A proline sits in a loop of the arsenate reductase from Facklamia, forming a small nonpolar patch with a nearby leucine on an otherwise largely acidic surface. This site is the target of a helical minibinder of 74 residues.

Target sequence: MLKIYGLKQCSTCQKVIKLMQSEGFELSPMIDIRQEPPTIEELERVYQSYEGHIRKMLNTSGQAYRDLNLKNRLEDLSKDEVFTLMLEDGMLIKRPLILDNEKGSAGSNIKQLKQIWSI

Starting binder: QQQQQDANLTPAQFRRRAERALAAYFRFLRRYLRWRRQNRGVSLRSEAPRRFPRNLRRLLAIYLRFLREYLRHQ

Folding the sequences together gives this model.
């Protein structure tokens, strides 16, 4: 059973859900990533799945990322500061965010999904 | 690398990081209190209302870490 955060009206989220289900995964009901943010422990789990490459968790094409000028600020922010920003605005997190008890993924990159979930 | 970013920070940089972390804690607390008012029927023992206090504890811990480093380097 995988836990999933995203947005109901997000076509990318629905596309990844369908892919994961076709690969035999069960997903719990999707949690609204803006209204009910992930825990910092969950964000740490995804961060570790990306081997500390925090940029892979960030929606770099999104308005929230641009509004905070993160392109120019990210190198000056600690992991904890970036997680704090993600809690304050879930639109900064790539969607969908998918987790089990040990690992997780963010977004719809097929190579990343295949690597993390052994597809 | 991001994990080496904190090395050699000045006291003023630690103070500013602590101030930002504390502000974020209070903004998140206000969101939690608003969420609770809008979701009065949801059991406090379910997962959703438990996620917010878990995150508040972690935000407070982040503030305290930066504050301690500021005080150590004064």
């Amino acid at each position: 059973m995988l836990k999933i955060y995203g947005l109901k009206q997000c076509s990318t989220c629905q596309k990844v859900i369908k892919l994961m289900q076709s690969e035999g995964f069960e997903l719990s009901p999707m949690i609204d990533i803006r209204q009910e943010p992930p825990t910092i422990e969950e964000l740490e789990r995804v961060y570790q799945s990306y081997e500390g490459h925090i940029r892979k968790m960030l929606n770099t094409s999104g308005q929230a990322y641009r509004d905070l000028n993160l392109k120019n600020r990210l190198e000056d922010l600690s992991k904890d500061e970036v997680f704090t920003l993600m809690l304050e605005d879930g639109m900064l997190i790539k969607r969908p965010l998918i987790l089990d008890n040990e690992k997780g993924s963010a977004g719809s990159n097929i190579k990343q999904l295949k690597q993390i979930w052994s597809i | 690398q991001q994990q080496q970013q904190d090395a050699n920070l000045t006291p003023a940089q630690f103070r500013r990081r602590a101030e930002r972390a504390l502000a974020a804690y209070f903004r998140f607390l206000r969101r939690y209190l608003r969420w609770r008012r809008q979701n009065r029927g949801v059991s406090l023992r379910s997962e959703a209302p438990r996620r917010f206090p878990r995150n508040l504890r972690r935000l407070l811990a982040i503030y305290l870490r930066f504050l301690r480093e500021y005080l150590r380097h004064q």

The binder's second and third helices cover the patch, target P37 and L87, while its arginines reach the surrounding carboxylates. All structures here are computed, and each mutation's effect is inferred from the modelled interface rather than measured. Each design is made from, and compared with, the best sequence so far, called the parent sequence.

## Design 1: E47Y

Binder E47, on the third helix, forms a salt bridge with target K3 but lies near the like-charged E42. With tyrosine here, predicted affinity falls sharply. The binder can no longer be placed reliably, suggesting that the salt bridge outweighs any repulsion.

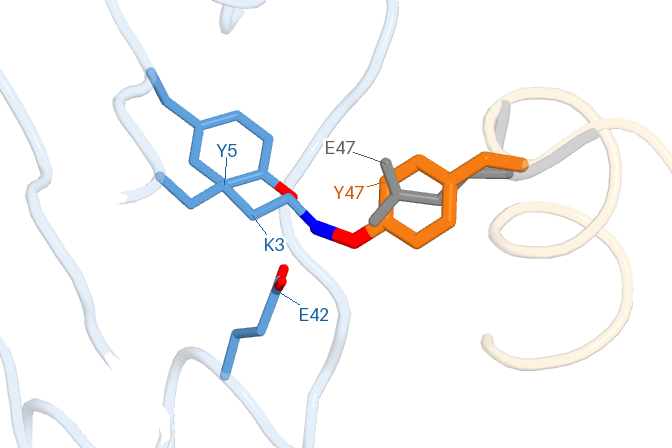
E47Y, with the old side chain in gray, the new one in orange and target K3, Y5 and E42 in blue. Only one of the repeated predictions is pictured each time, with dashes for its possible hydrogen bonds; the description keeps to bonds found in a majority of the models.

## Design 2: F52W

Binder F52, also on the third helix, rests against target P37. Tryptophan is predicted to bind better, and F52W enters the parent sequence. W52 keeps the proline contact, while binder R51 leaves target I31. Proline rings stack well on aromatic faces, and the broader indole probably covers this one more fully.

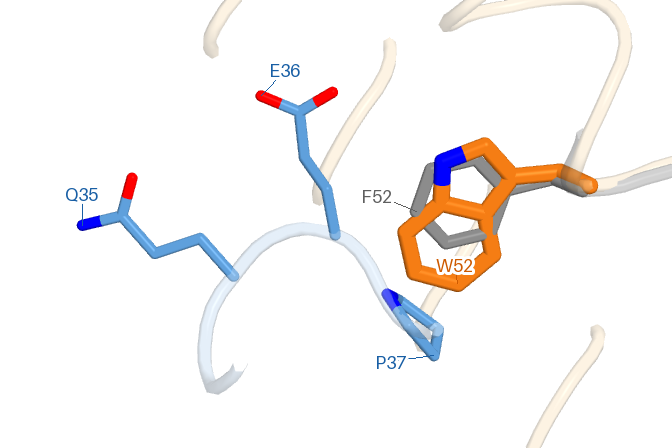
F52W beside target Q35, E36 and P37.

## Design 3: F66Y

This mutation adds a hydroxyl to binder F66, which lies against target E81. Predicted affinity is about the same, so the parent sequence stays. Y66 hydrogen-bonds to target S78 in place of the E81 contact, apparently an even trade.

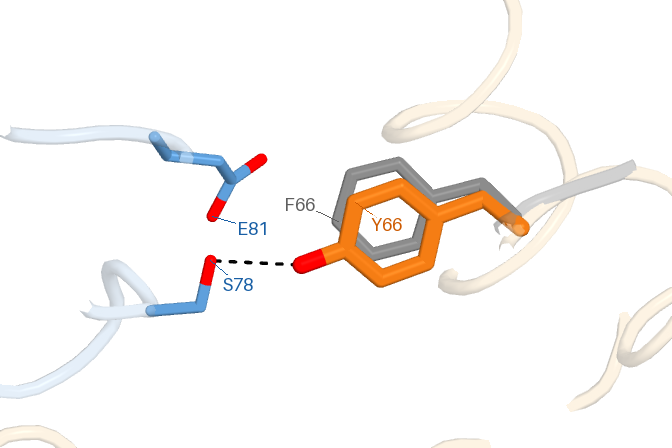
F66Y with target S78 and E81.

## Design 4: R51H/R58F

Both arginines belong to the binder's third helix. R51 pairs with target E36, touches T39 and lies near K3, while R58 pairs with target E41 and leans on I40. The predicted loss is large.

H51 retains only target T39, and F58 settles among target I40, D80, F83 and L87. Binder W35 gains a hydrogen bond to target E36, but binder E47 loses target K3. The new packing probably cannot repay the lost salt bridges, though neither mutation is tested alone.

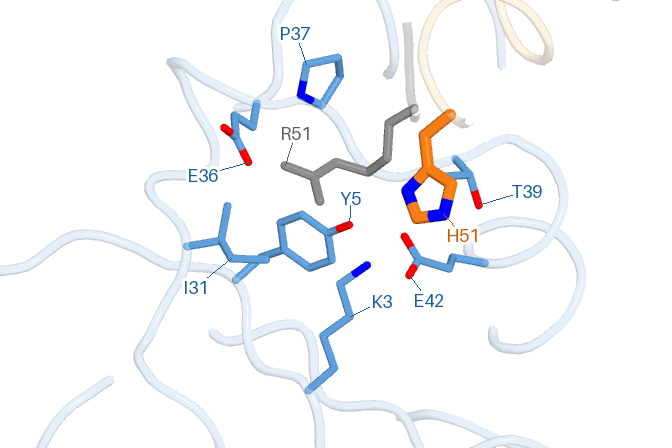
R51H among target residues including K3, E36 and T39.

## Design 5: W52M

Flexible methionine replaces the binder tryptophan that covers target P37. Predicted affinity is far lower. M52 finds no lasting partner, binder F28 and W35 lose target L87 and E36 respectively, and binder R51 shifts toward target Y5 and P38. A flat ring at position 52 seems to hold neighboring contacts in place.

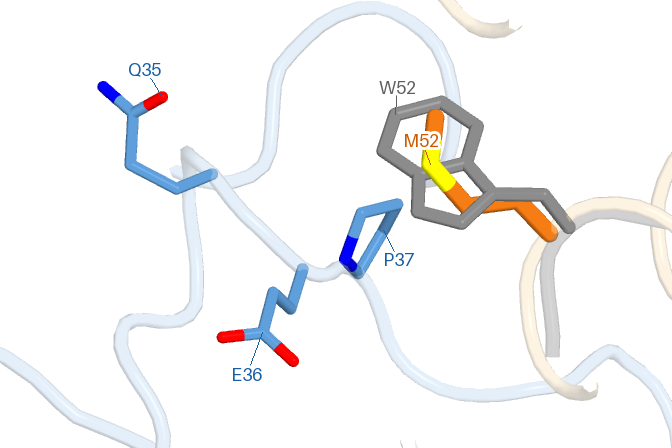
W52M near target Q35, E36 and P37.

## Design 6: R31A

From the second helix, binder R31 hydrogen-bonds to the backbone of target R34, L87 and E88 and lies along P37. Trimmed to alanine, the design is predicted to bind far worse. No dependable binding arrangement emerges, plausibly because a methyl group can neither reach the proline nor donate hydrogen bonds.

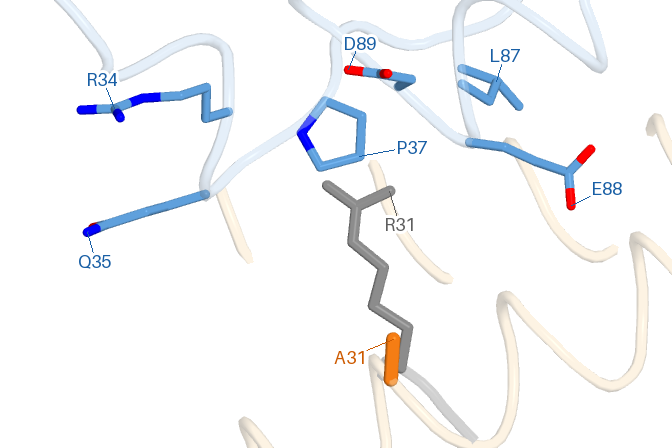
R31A, overlaid on the parent's pose, with target R34, P37, L87 and E88.

## Design 7: Q2N

Binder Q2, on the first helix, only grazes target S78 and K79. Shortening it to asparagine leaves predicted affinity essentially level, and the mutation is not kept. N2 brushes target L74 and E75 instead, and such glancing contacts probably contribute little.

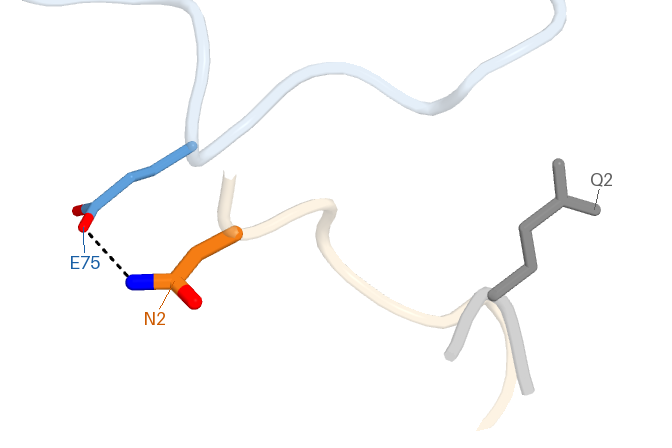
Q2N near target E75, with the parent binder overlaid on the new pose.

## Design 8: D6E/F66Y

Binder D6, on the first helix, has no stable target partner, and F66 still rests on target E81. With both mutated, predicted affinity rises, and the pair joins the parent sequence. E6 skims target S78, to which Y66 again hydrogen-bonds. Since F66Y alone was neutral, D6E appears to matter, by itself or together with the tyrosine, although its faint contact does not explain why.

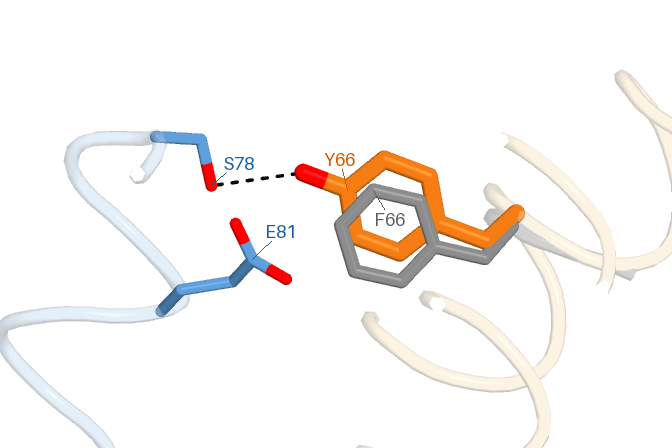
F66Y in the double mutant, with target S78 and E81.

## Design 9: R27Y/H73N

Binder R27, on the second helix, makes a salt bridge with target E88, whereas binder H73, near the chain's end, makes no consistent contact. Predicted affinity falls steeply. The binder docks differently, with Y27 against target I40 and N73 still unengaged. Loss of the salt bridge is a likely cause, but the two mutations cannot be separated here.

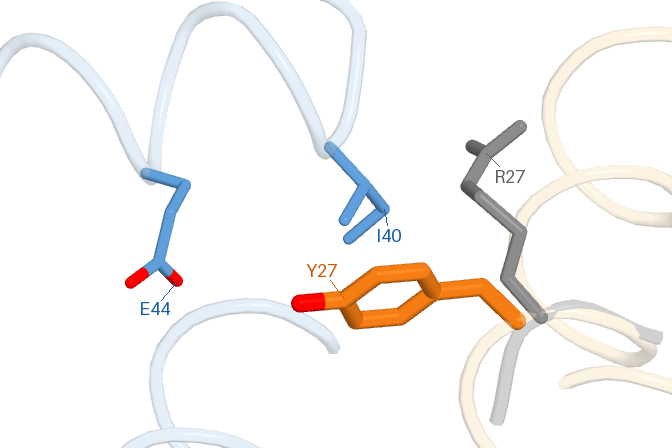
R27Y with target I40 and E44, the parent binder overlaid on the new pose.

## Design 10: W52R

Arginine takes the place of binder W52, the ring against target P37. The result is a large predicted loss, with no well-defined complex. Although the wider site is acidic, this spot appears to need an aromatic face, which neither arginine nor methionine supplies.

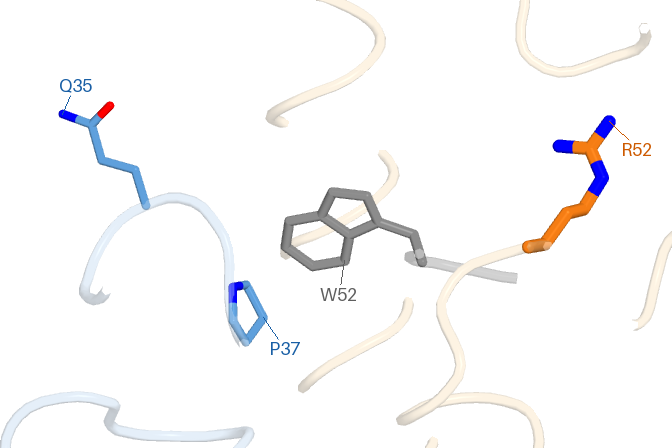
W52R, superimposed on the parent's pose, with target Q35 and P37.

## Design 11: N55S

Binder N55, on the third helix, hydrogen-bonds to the backbone of target P38 and I40 and nestles against T39 and L87. With serine, predicted affinity is much lower, and the binder's placement becomes uncertain. An asparagine amide can donate to one backbone group while accepting from another, a span that serine's short hydroxyl probably cannot bridge.

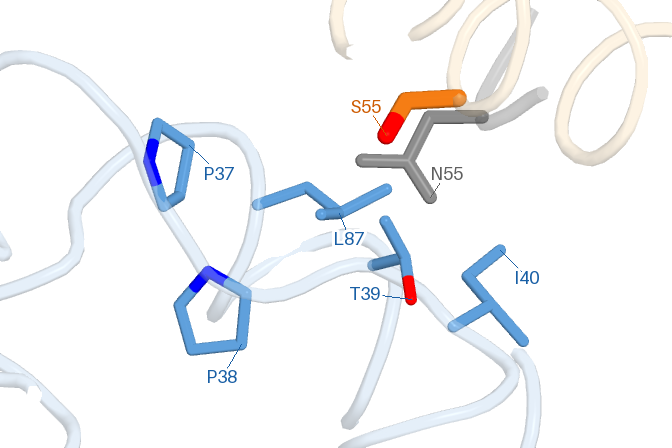
N55S amid target P37, P38, T39, I40 and L87.

## Design 12: R31K/P49S

Binder R31 contacts target P37 and the backbone of R34, L87 and E88, while binder P49, in the third helix, has no regular partner. This design is predicted to bind better and becomes the parent sequence.

K31 keeps target P37 and the R34 backbone bond, S49 stays unengaged, and binder R54 gains contact with target E41. The contacts alone do not account for the gain. Removing proline may relax the helix while lysine preserves the reach that alanine lacked, but neither mutation can be credited separately.

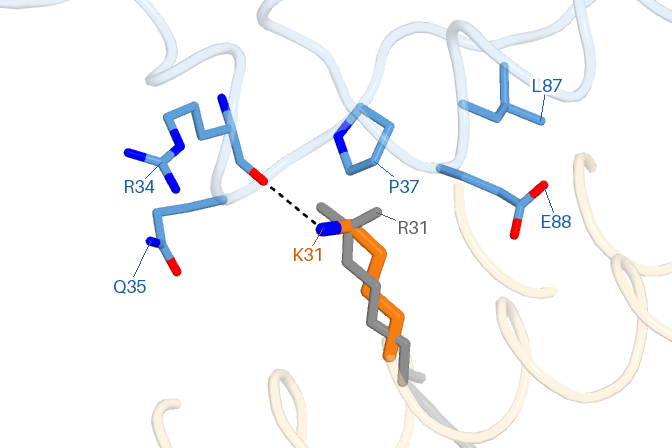
R31K with target R34, P37, L87 and E88.

## Design 13: R20L/R27K

On the binder's second helix, R20 and R27 form salt bridges with target E81 and E88, respectively. Predicted affinity falls when both are replaced. L20 loses touch with the target, and K27 meets E88 without a salt bridge. Binder K31 also leaves target R34 and P37 for the L87 backbone. Weaker charge pairing may explain the result, even though lysine keeps the charge at position 27.

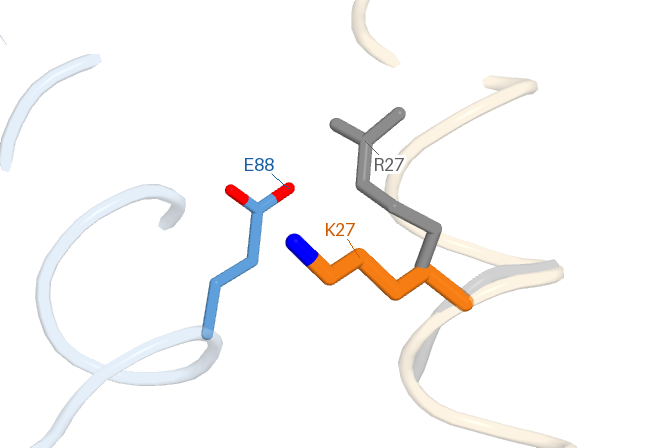
R27K beside target E88.

## Design 14: A24R

The small binder residue A24, on the second helix, makes only faint contact with target T84 and E88. Arginine here is predicted to bind worse. It lies against target T84, L85 and E88 but also approaches target R73, and that repulsion may outweigh the added packing.

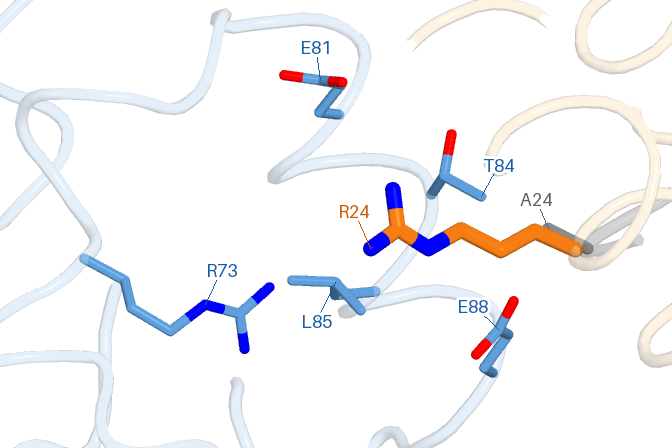
A24R among target R73, T84, L85 and E88.

## Design 15: Q38L/L59N

Binder Q38, on the second helix, just reaches target Q35, and binder L59, on the third, sits against target T84 and L87. Predicted affinity drops a long way, and no convincing docked position remains. Placing a polar amide against the nonpolar patch is the likelier cause, though Q38L may contribute.

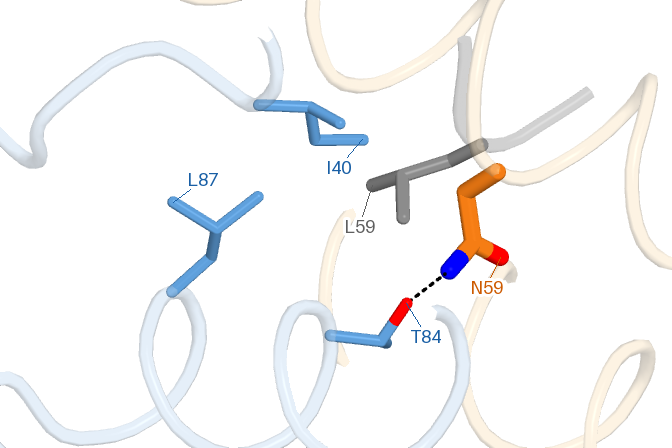
L59N with target I40, T84 and L87.

## Design 16: Q1N

Q1, at the very start of the binder, has no persistent contact with the target. Asparagine brings no clear predicted change and is not carried forward. N1 is equally unattached, and although binder Q2 gains hydrogen bonds to target D80, they seem to add little.

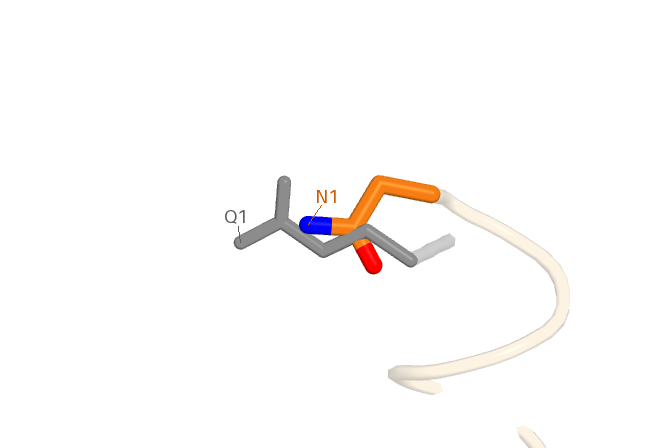
Q1N, with no target residue close enough to draw.

## Design 17: F28L/S49A

Binder F28, on the second helix, spans target P37 and L87, while binder S49 has no settled contact. The design is predicted to bind much worse. L28 reaches only target L87, A49 remains free, and binder K31 also loses target P37, although binder R58 gains a salt bridge with target E44. Uncovering the proline is a plausible cause, but an effect of S49A cannot be excluded.

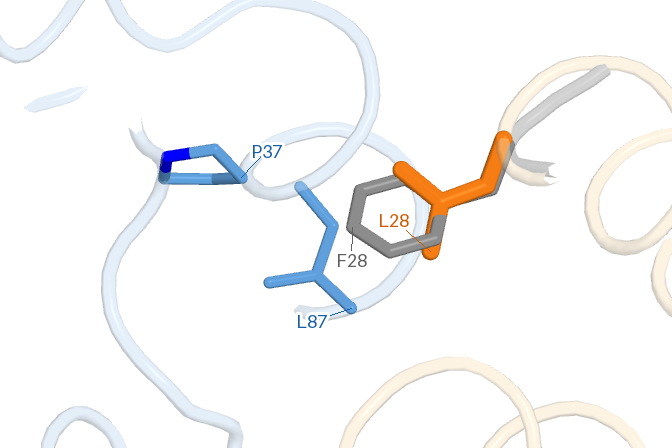
F28L beside target P37 and L87.

## The resulting binder

The best design carries D6E/R31K/P49S/F52W/F66Y. Its predicted affinity is far higher than that of the starting binder, and its interface is modelled with confidence.

Final sequence: QQQQQEANLTPAQFRRRAERALAAYFRFLRKYLRWRRQNRGVSLRSEASRRWPRNLRRLLAIYLRYLREYLRHQ

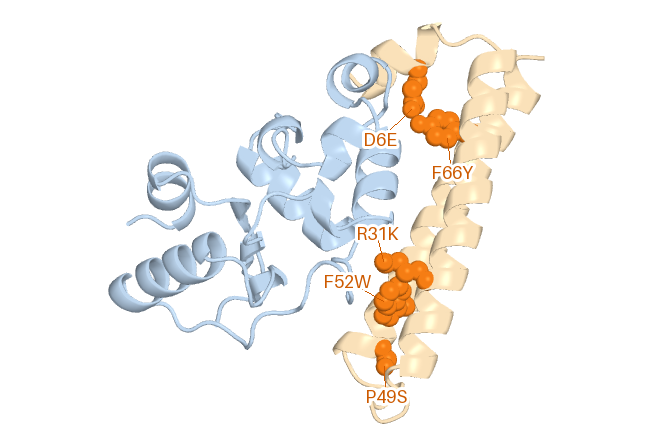
The whole final complex, with the target in pale blue, the binder in pale orange and the mutated side chains as orange spheres.

## What the target favors

The predictions favor a binder that covers target P37 and L87 with aromatic and nonpolar side chains: tryptophan at 52 and, judging from paired mutations, phenylalanine at 28 and leucine at 59. They also favor side chains that reach the backbone of the proline's loop, namely asparagine at binder position 55 and a long, positive residue at 31.

Around this center, the preferred designs match charges locally. Binder R20, R27, R51 and R58 pair with target E81, E88, E36 and E41, respectively, and binder E47 pairs with target K3. The binder mutations D6E/F66Y and R31K/P49S are supported as pairs, while conservative changes at positions 1 and 2 make little difference.

The predictions argue against removing the rings over the proline, shortening the backbone-binding residues to alanine or serine, trading salt bridges for uncharged bulk, and placing a positive charge near target R73.